Substitutions in a minibinder against UPF0102 protein GCWU000321_00537

The starting design was a 67-residue, four-helix minibinder, modelled across a helix and the neighbouring strands and loops of its target, the UPF0102 protein GCWU000321_00537 from Veillonellaceae. All structures here were predicted, and every binding verdict was computed from them rather than measured.

Target sequence: MGNTAFGRMGEDRACLYLEEKGMTLVTRNFRCKHGEIDLIMKDGSVFVFIEVKTRRSRLYGEPIEAVTVYKQRHIRYTAEVFLLARHLHDVRIRFDVVEVMMAPGRAVRLRHTRNAF

Starting binder: MDFDELFDKVFSGNNPEKQEKFFEAMSKIWEELKKKGSVNQAEFLKVLRAKPSKGFEKIFKYIEENQ

Structure prediction before any mutation:
Amino acid sequence: MGNTAFGRMGEDRACLYLEEKGMTLVTRNFRCKHGEIDLIMKDGSVFVFIEVKTRRSRLYGEPIEAVTVYKQRHIRYTAEVFLLARHLHDVRIRFDVVEVMMAPGRAVRLRHTRNAF
Amino acid sequence: MDFDELFDKVFSGNNPEKQEKFFEAMSKIWEELKKKGSVNQAEFLKVLRAKPSKGFEKIFKYIEENQ
């Protein structure tokens, strides 16, 4: 299975998981010149910008893989582009990571880290 | 003009060092404010704007005009 299809499956599972937890989808794969955000969702009134990391071969229990400083900076910039384009300024925001572990013959497992960066 | 276009013009046709300094400034303020859990966007921008940052004035003007 190609990386694009595998990553898309991970995003689909992350979105469903977060929706079952009461969050609502705003948009997916928001992109600007300097970055991309996998999922933008709302948790109550809070806008949540989400990086989805999909893993194939690692066992559950390892520490969440950090989003690089470079990636964090560009995700934050991309969130500003989104907020300006939608005229959202008096809102609360946060950045989360969802790790999706999909291995053959095993149930899909998710780890949601709030305020990850 | 959208924000991406303005951002690139302000940094003299892709000066990546100045672009990265802006990204770094945003991250530092973000880290200070997120101790409350979530961050209010208007508060974040107000703190970012209060920092002395010659060369960023056009960016802040655009943000104010598009709030």
């Amino acid at each position: 299975m190609g990386n694009t299809a595998f990553g898309r499956m991970g995003e689909d599972r992350a979105c469903l998981y977060l929706e079952e937890k009461g969050m609502t989808l705003v948009t997916r794969n928001f992109r600007c010149k300097h970055g991309e955000i996998d999922l933008i969702m709302k948790d109550g009134s809070v806008f949540v910008f989400i990086e989805v990391k999909t893993r194939r071969s690692r066992l559950y229990g390892e520490p969440i893989e950090a989003v690089t400083v470079y990636k964090q900076r560009h995700i934050r910039y991309t969130a500003e582009v989104f907020l300006l384009a939608r005229h959202l300024h008096d809102v609360r925001i946060r950045f989360d990571v969802v790790e999706v572990m999909m291995a053959p013959g095993r149930a899909v497992r998710l780890r949601h880290t709030r305020n990850a960066f | 003009m959208d924000f991406d276009e303005l951002f690139d013009k302000v940094f003299s046709g892709n000066n990546p060092e100045k672009q990265e300094k802006f990204f770094e400034a945003m991250s530092k303020i973000w880290e200070e404010l997120k101790k409350k859990g979530s961050v209010n966007q208007a508060e974040f921008l107000k703190v970012l704007r209060a920092k002395p940052s010659k060369g960023f004035e056009k960016i802040f003007k655009y943000i104010e005009e598009n709030q």

The binder's first helix rested F3 and F7 against target Y77, while D4 and D8 reached the target loop at K33 and H34. Its second helix ran past target R73 and R76 and set W30 among target R76, I93, F95 and F117. Binder residues 38 to 42, leading into the third helix, made backbone hydrogen bonds along target residues 89 to 93, and the fourth helix touched target L84 and H87. Each variant was built on the running best, initially this design, and compared with it.

Looking at Q41F/F44K, the predicted binding verdict was strongly unfavorable. In the third helix, binder Q41 had hydrogen bonded to target E80, and F44 had leaned on the same glutamate. The variant could not be placed reliably, so its contacts were unknown. Phenylalanine cannot supply that hydrogen bond, but putting a charged lysine in place of an aromatic ring may also have mattered.

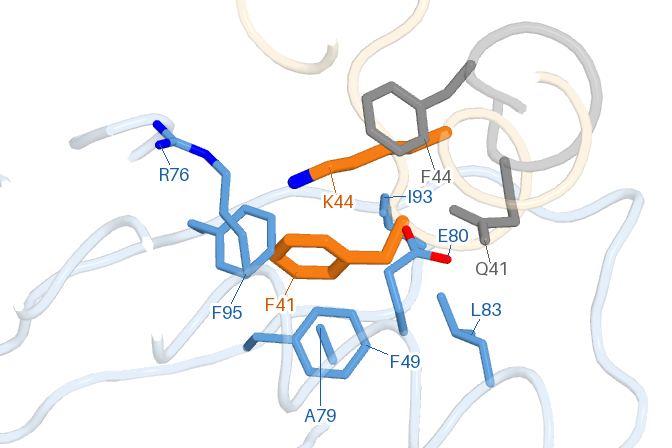
Q41F/F44K laid onto the earlier pose near target E80, L83 and I93, with old side chains gray, new ones orange and target residues blue. These views use one predicted model apiece and draw its polar contacts as dashes; the description keeps to bonds found in a majority of the models.

With D8G/Q41M included, the binder was expected to fall far short of the running best. Binder D8 had formed a salt bridge with target K33 and a hydrogen bond with H34. Glycine offers neither and tends to loosen helices, while methionine lacks the amide that Q41 presented to target E80. No dependable binding mode emerged, and either substitution could have been responsible.

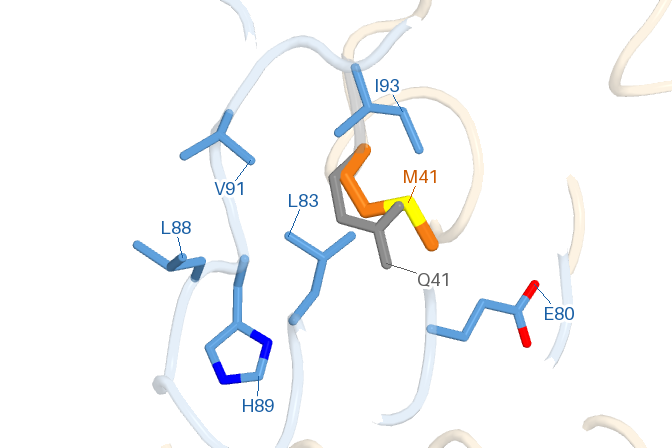
Q41M with target E80, L83, H89 and V91.

For W30F/Q41Y, the predicted call was enhanced binding, and this became the running best. Binder F30 stayed against target R76, I93, F95 and F117, giving up tryptophan's contact with R94 and its hydrogen bond to the F117 backbone. Binder Y41 kept the hydrogen bonds to target E80 and V91 and added packing against E80, L88 and I93. Elsewhere, binder Y62 reached target L84, and binder F3 took over from M26 and F44 against target E80. This variant alone could not show which substitution helped.

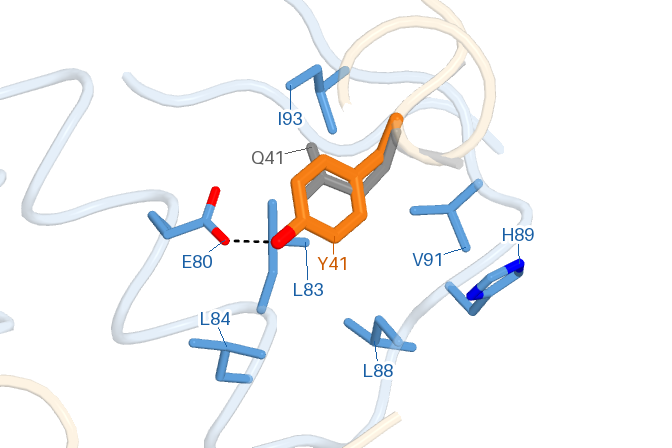
Q41Y among target E80, L83, L88, H89 and I93.

The binder with N40I was a much weaker predicted hit than the running best. N40, in the loop just before the third helix, had hydrogen bonded to target D90. Isoleucine's side chain cannot do that, and its branched shape may have suited the turn poorly, though the modelled complex was too uncertain to confirm either idea.

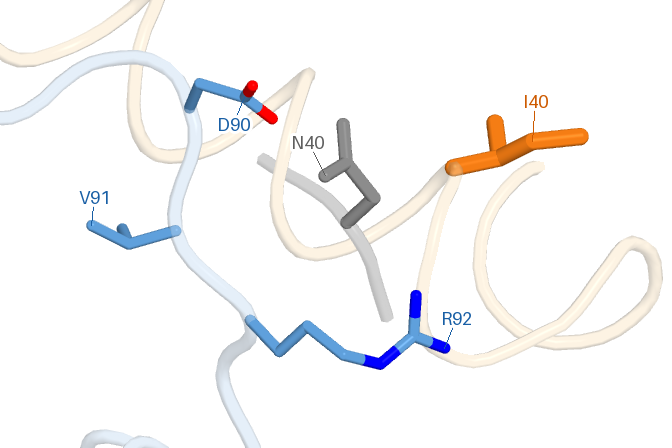
N40I laid onto the earlier pose beside target D90, V91 and R92.

On F3V/Q67H, the computed verdict was heavily unfavorable. Binder F3 had spanned Y77, E80 and L84 on the target helix, and the terminal Q67 had hydrogen bonded to target H89. The variant found no convincing placement. Valine was probably too short to cover the same surface, although the histidine's share of the loss was not separated out.

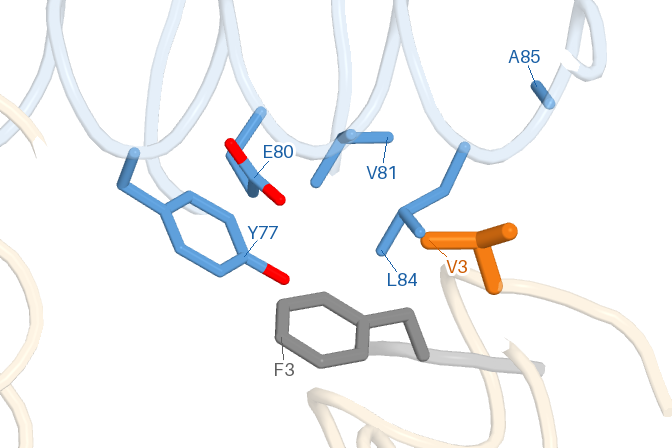
F3V facing target Y77, E80, V81 and L84.

As long as it carried D4N/D8A, the binder was predicted to underperform the running best by a wide margin. Binder D4 had hydrogen bonded to target Y77 and the K33 backbone, while D8 had engaged target K33 and H34. The new contacts could not be trusted, but removing both negative charges beside a lysine plausibly loosened the first helix's hold.

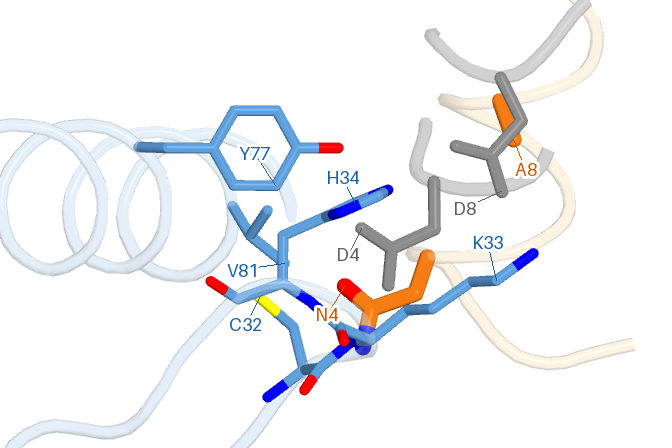
D4N/D8A overlaid on the earlier pose near target K33, H34 and Y77.

Next came S38G/Y41D, and the predicted call was sharply reduced binding. Binder S38 had hydrogen bonded to target R92 and touched V46. Glycine removed that side chain, and aspartate put a negative charge where tyrosine had bonded to target E80. With no reliable complex to inspect, both loop flexibility and charge repulsion were candidates.

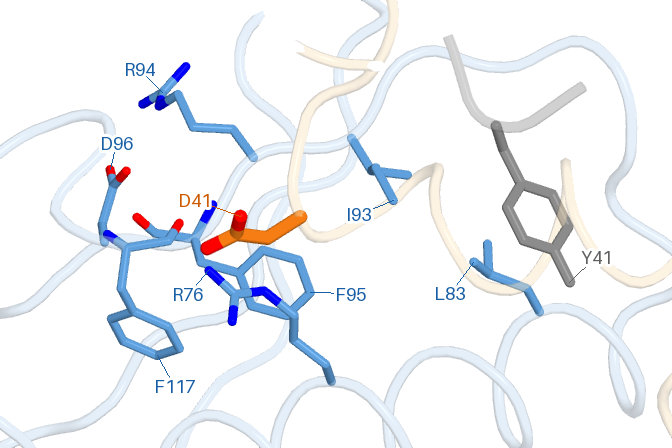
Y41D from the paired variant, laid onto the earlier pose with target R76, L83, I93 and F95.

The binder with Y41D alone was also a far weaker hit in the prediction, again without a settled position on the target. The aspartate was therefore enough to cause a large loss without S38G. It was probably too short to reach target L83 and L88, and as a carboxylate it could not donate a hydrogen bond to E80.

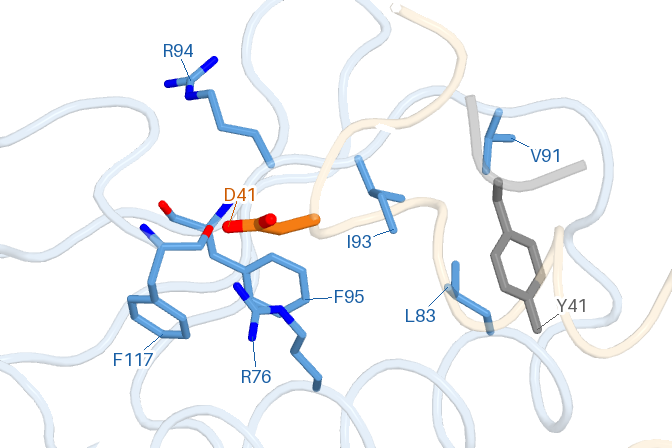
Y41D on the earlier pose, with target L83, V91, I93 and F95.

Looking at Y41Q, the predicted verdict was neutral, and Y41 stayed. The restored glutamine bonded to target E80 and V91 and lay against L83 and H89, so the ring's extra packing seemed dispensable. This variant differed from the starting design only by W30F, which pointed to F30 as the main source of the earlier gain. The contacts did not reveal why the smaller ring was preferred there.

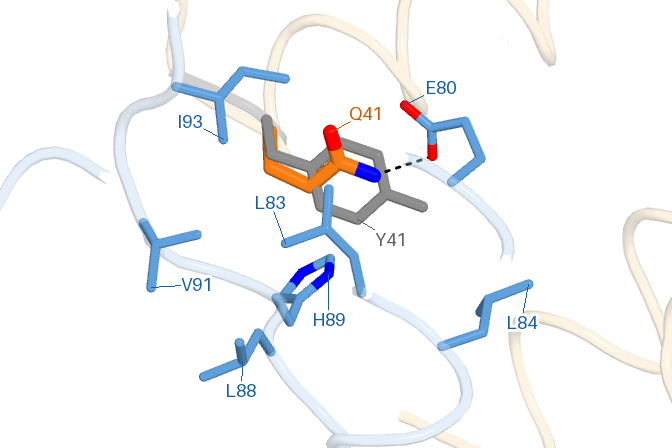
Y41Q beside target E80, L83, H89 and V91.

With S38T/F44I in place, the binder was expected to track the running best closely, and neither substitution was kept. Binder T38 touched target R92 without serine's hydrogen bonds, and binder K34 lost a backbone hydrogen bond to target N115. Binder F44 had only grazed target E80, and I44 only grazed target I93. Both positions appeared to have some latitude, at least in this combination.

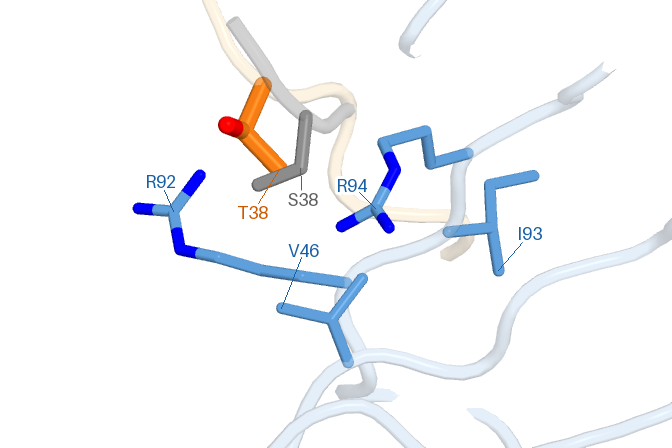
S38T near target V46, R92 and R94.

For Y41E, the computed call was greatly reduced binding, and no credible complex was obtained. The comparison with glutamine was instructive, because the two are nearly the same shape and glutamine had been tolerated. Swapping its donor amide for a negative charge next to target E80 was the likely problem, in keeping with the aspartate result.

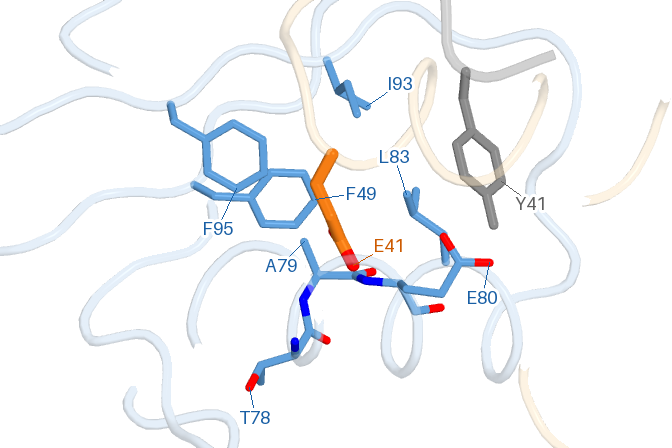
Y41E superimposed on the earlier pose near target E80, L83 and I93.

The binder with K34R was a stronger predicted hit than the running best and replaced it. Near the end of the second helix, R34 kept lysine's hydrogen bonds to target N115 and its packing against N115 and F117. It also came close to target R76, a like charge. The broad guanidinium group may have fitted this surface better, but the contacts gave no clear reason for the gain.

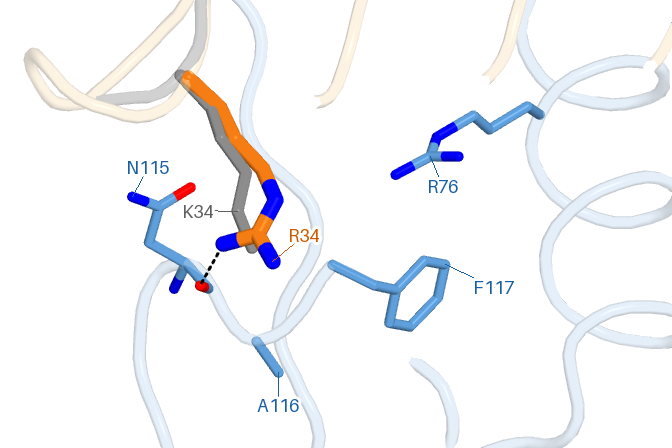
K34R with target R76, N115, A116 and F117.

On D2S/F23L, the modelled verdict was favorable, and both substitutions were carried forward. Binder position 2 had no lasting contact with the target before or after. Binder L23 kept phenylalanine's contacts with target R73 and Y77 and added H74. Nearby, binder E20 gained contact with target Y70 and a hydrogen bond to H74, and binder E24 settled against target R73, while binder F30 and R34 lost packing against target F117 and N115, respectively. The smaller leucine may have let this end of the second helix sit closer, though S2 could have contributed indirectly.

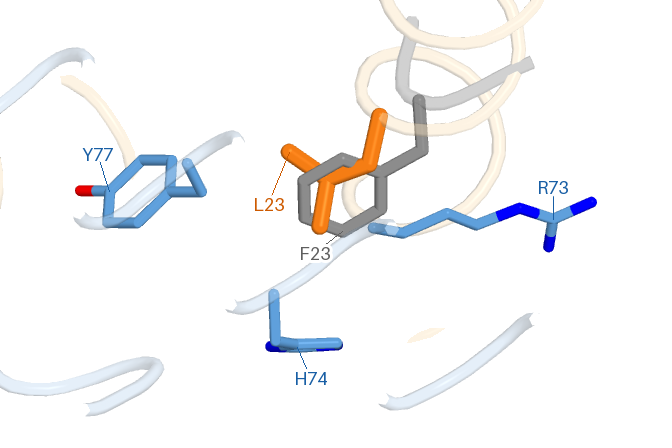
F23L against target R73, H74 and Y77.

As long as E24Y/M26R was included, the binder was predicted to trail the running best badly. Binder Y24 still lay against target R73 but lost glutamate's salt bridge. Binder R26 formed a new salt bridge with target E80, which methionine had hardly reached, while binder F3 lost contact with target E80 and binder Y62 with target L84. The new charge pair apparently did not make up for what was disturbed.

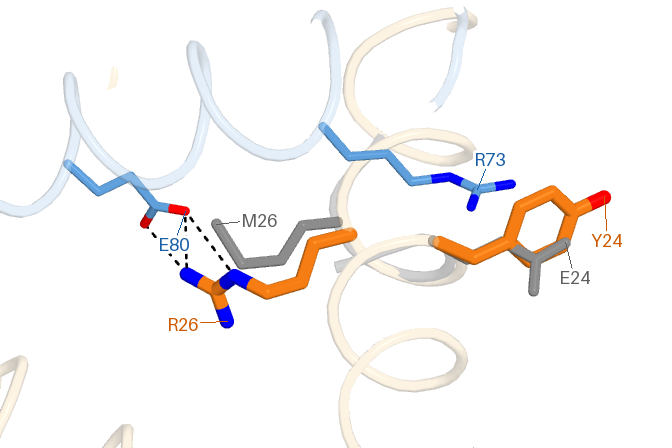
E24Y/M26R with target R73 and E80.

Then came E31D, with a predicted call of essentially unchanged binding, so E31 remained. The shorter aspartate preserved the salt bridge to target R76, and binder S27 added a backbone hydrogen bond to that arginine. Side-chain length seemed to matter little here while the charge was retained.

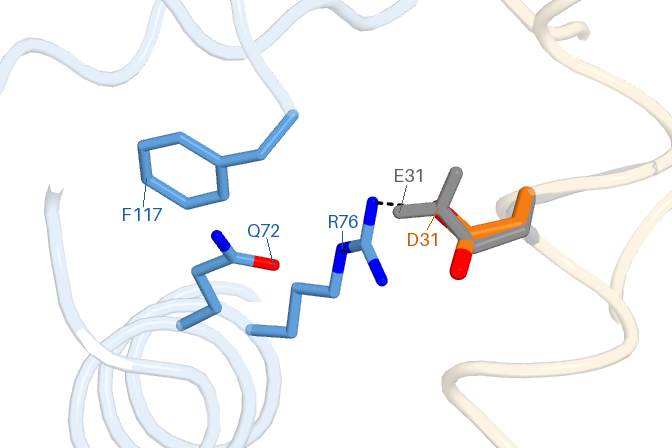
E31D near target Q72, R76 and F117.

The binder with E31Y/Y41M was computed to be a much weaker hit than the running best, and its placement was unresolved. The pair removed both the acid facing target R76 and the hydroxyl bonded to target E80. Methionine at binder position 41 had now appeared in two poor variants, but each time with another plausible cause beside it.

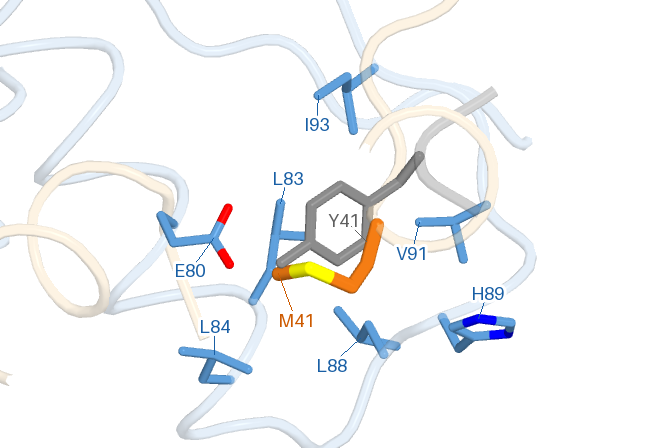
Y41M laid onto the earlier pose among target E80, L83, L88 and H89.

Looking at V10P, the predicted verdict was strongly unfavorable. Binder V10 had made no consistent contact with the target, yet the variant had no trustworthy binding mode. Proline interrupts helical hydrogen bonding, so it probably distorted the first helix, which presented F3, D4, F7 and D8 to the target.

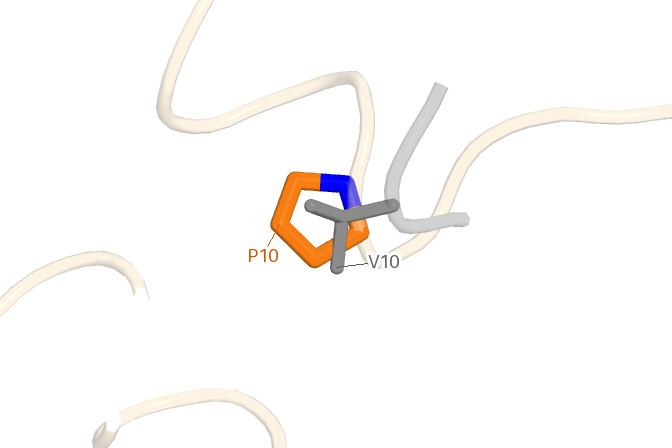
V10P on the earlier pose, with no target residue close enough to be drawn.

With V39P included, the binder was expected to fall well below the running best. Binder V39 had formed a backbone-to-backbone hydrogen bond with target I93. The prediction left the new arrangement uncertain, but proline has no backbone NH and restricts loop geometry, so it likely broke the pairing with that strand.

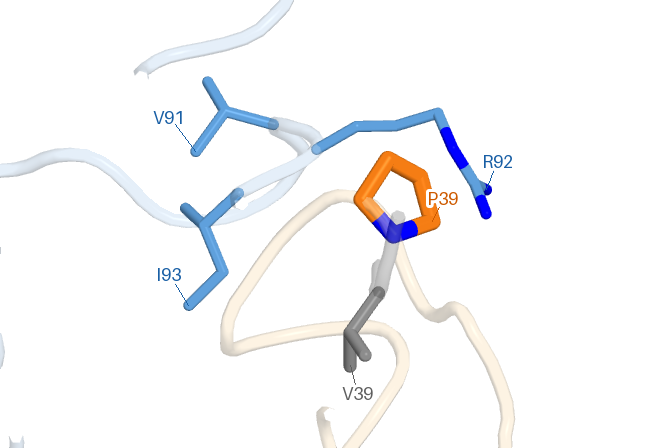
V39P overlaid on the earlier pose beside target V91, R92 and I93.

The best design overall carried D2S/F23L/W30F/K34R/Q41Y. It was predicted to bind far better than the starting design, with a confidently modelled interface.

Final binder: MSFDELFDKVFSGNNPEKQEKFLEAMSKIFEELRKKGSVNYAEFLKVLRAKPSKGFEKIFKYIEENQ

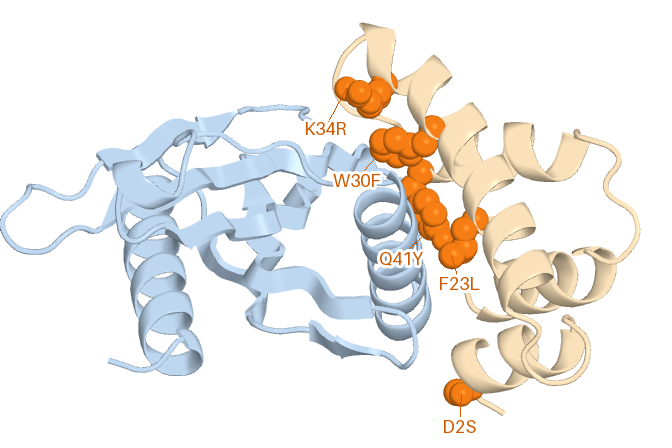
The whole final complex, with the target pale blue, the binder pale orange and side chains that differ from the start as orange spheres.

Taken together, the predictions favored a binder that paired its backbone at positions 39, 41 and 42 with target I93, V91 and H89, with binder N40 bonding to target D90. At binder position 41 they favored a neutral hydrogen-bond donor for target E80, either tyrosine or glutamine. The preferred nonpolar contacts came from binder F3, F7 and L23 along the target helix around Y77, and from binder F30 against target I93 and F95, with binder R34 beside target N115 and F117. Acids at binder positions 4 and 8 faced target K33, and those at 24 and 31 faced target R73 and R76, with either acid serving at 31. F7 was never varied, and the evidence for positions 3, 4, 8, 23 and 24 came only from paired substitutions. The predictions argued most directly against an acid at binder position 41, isoleucine at 40, and proline at 10 or 39.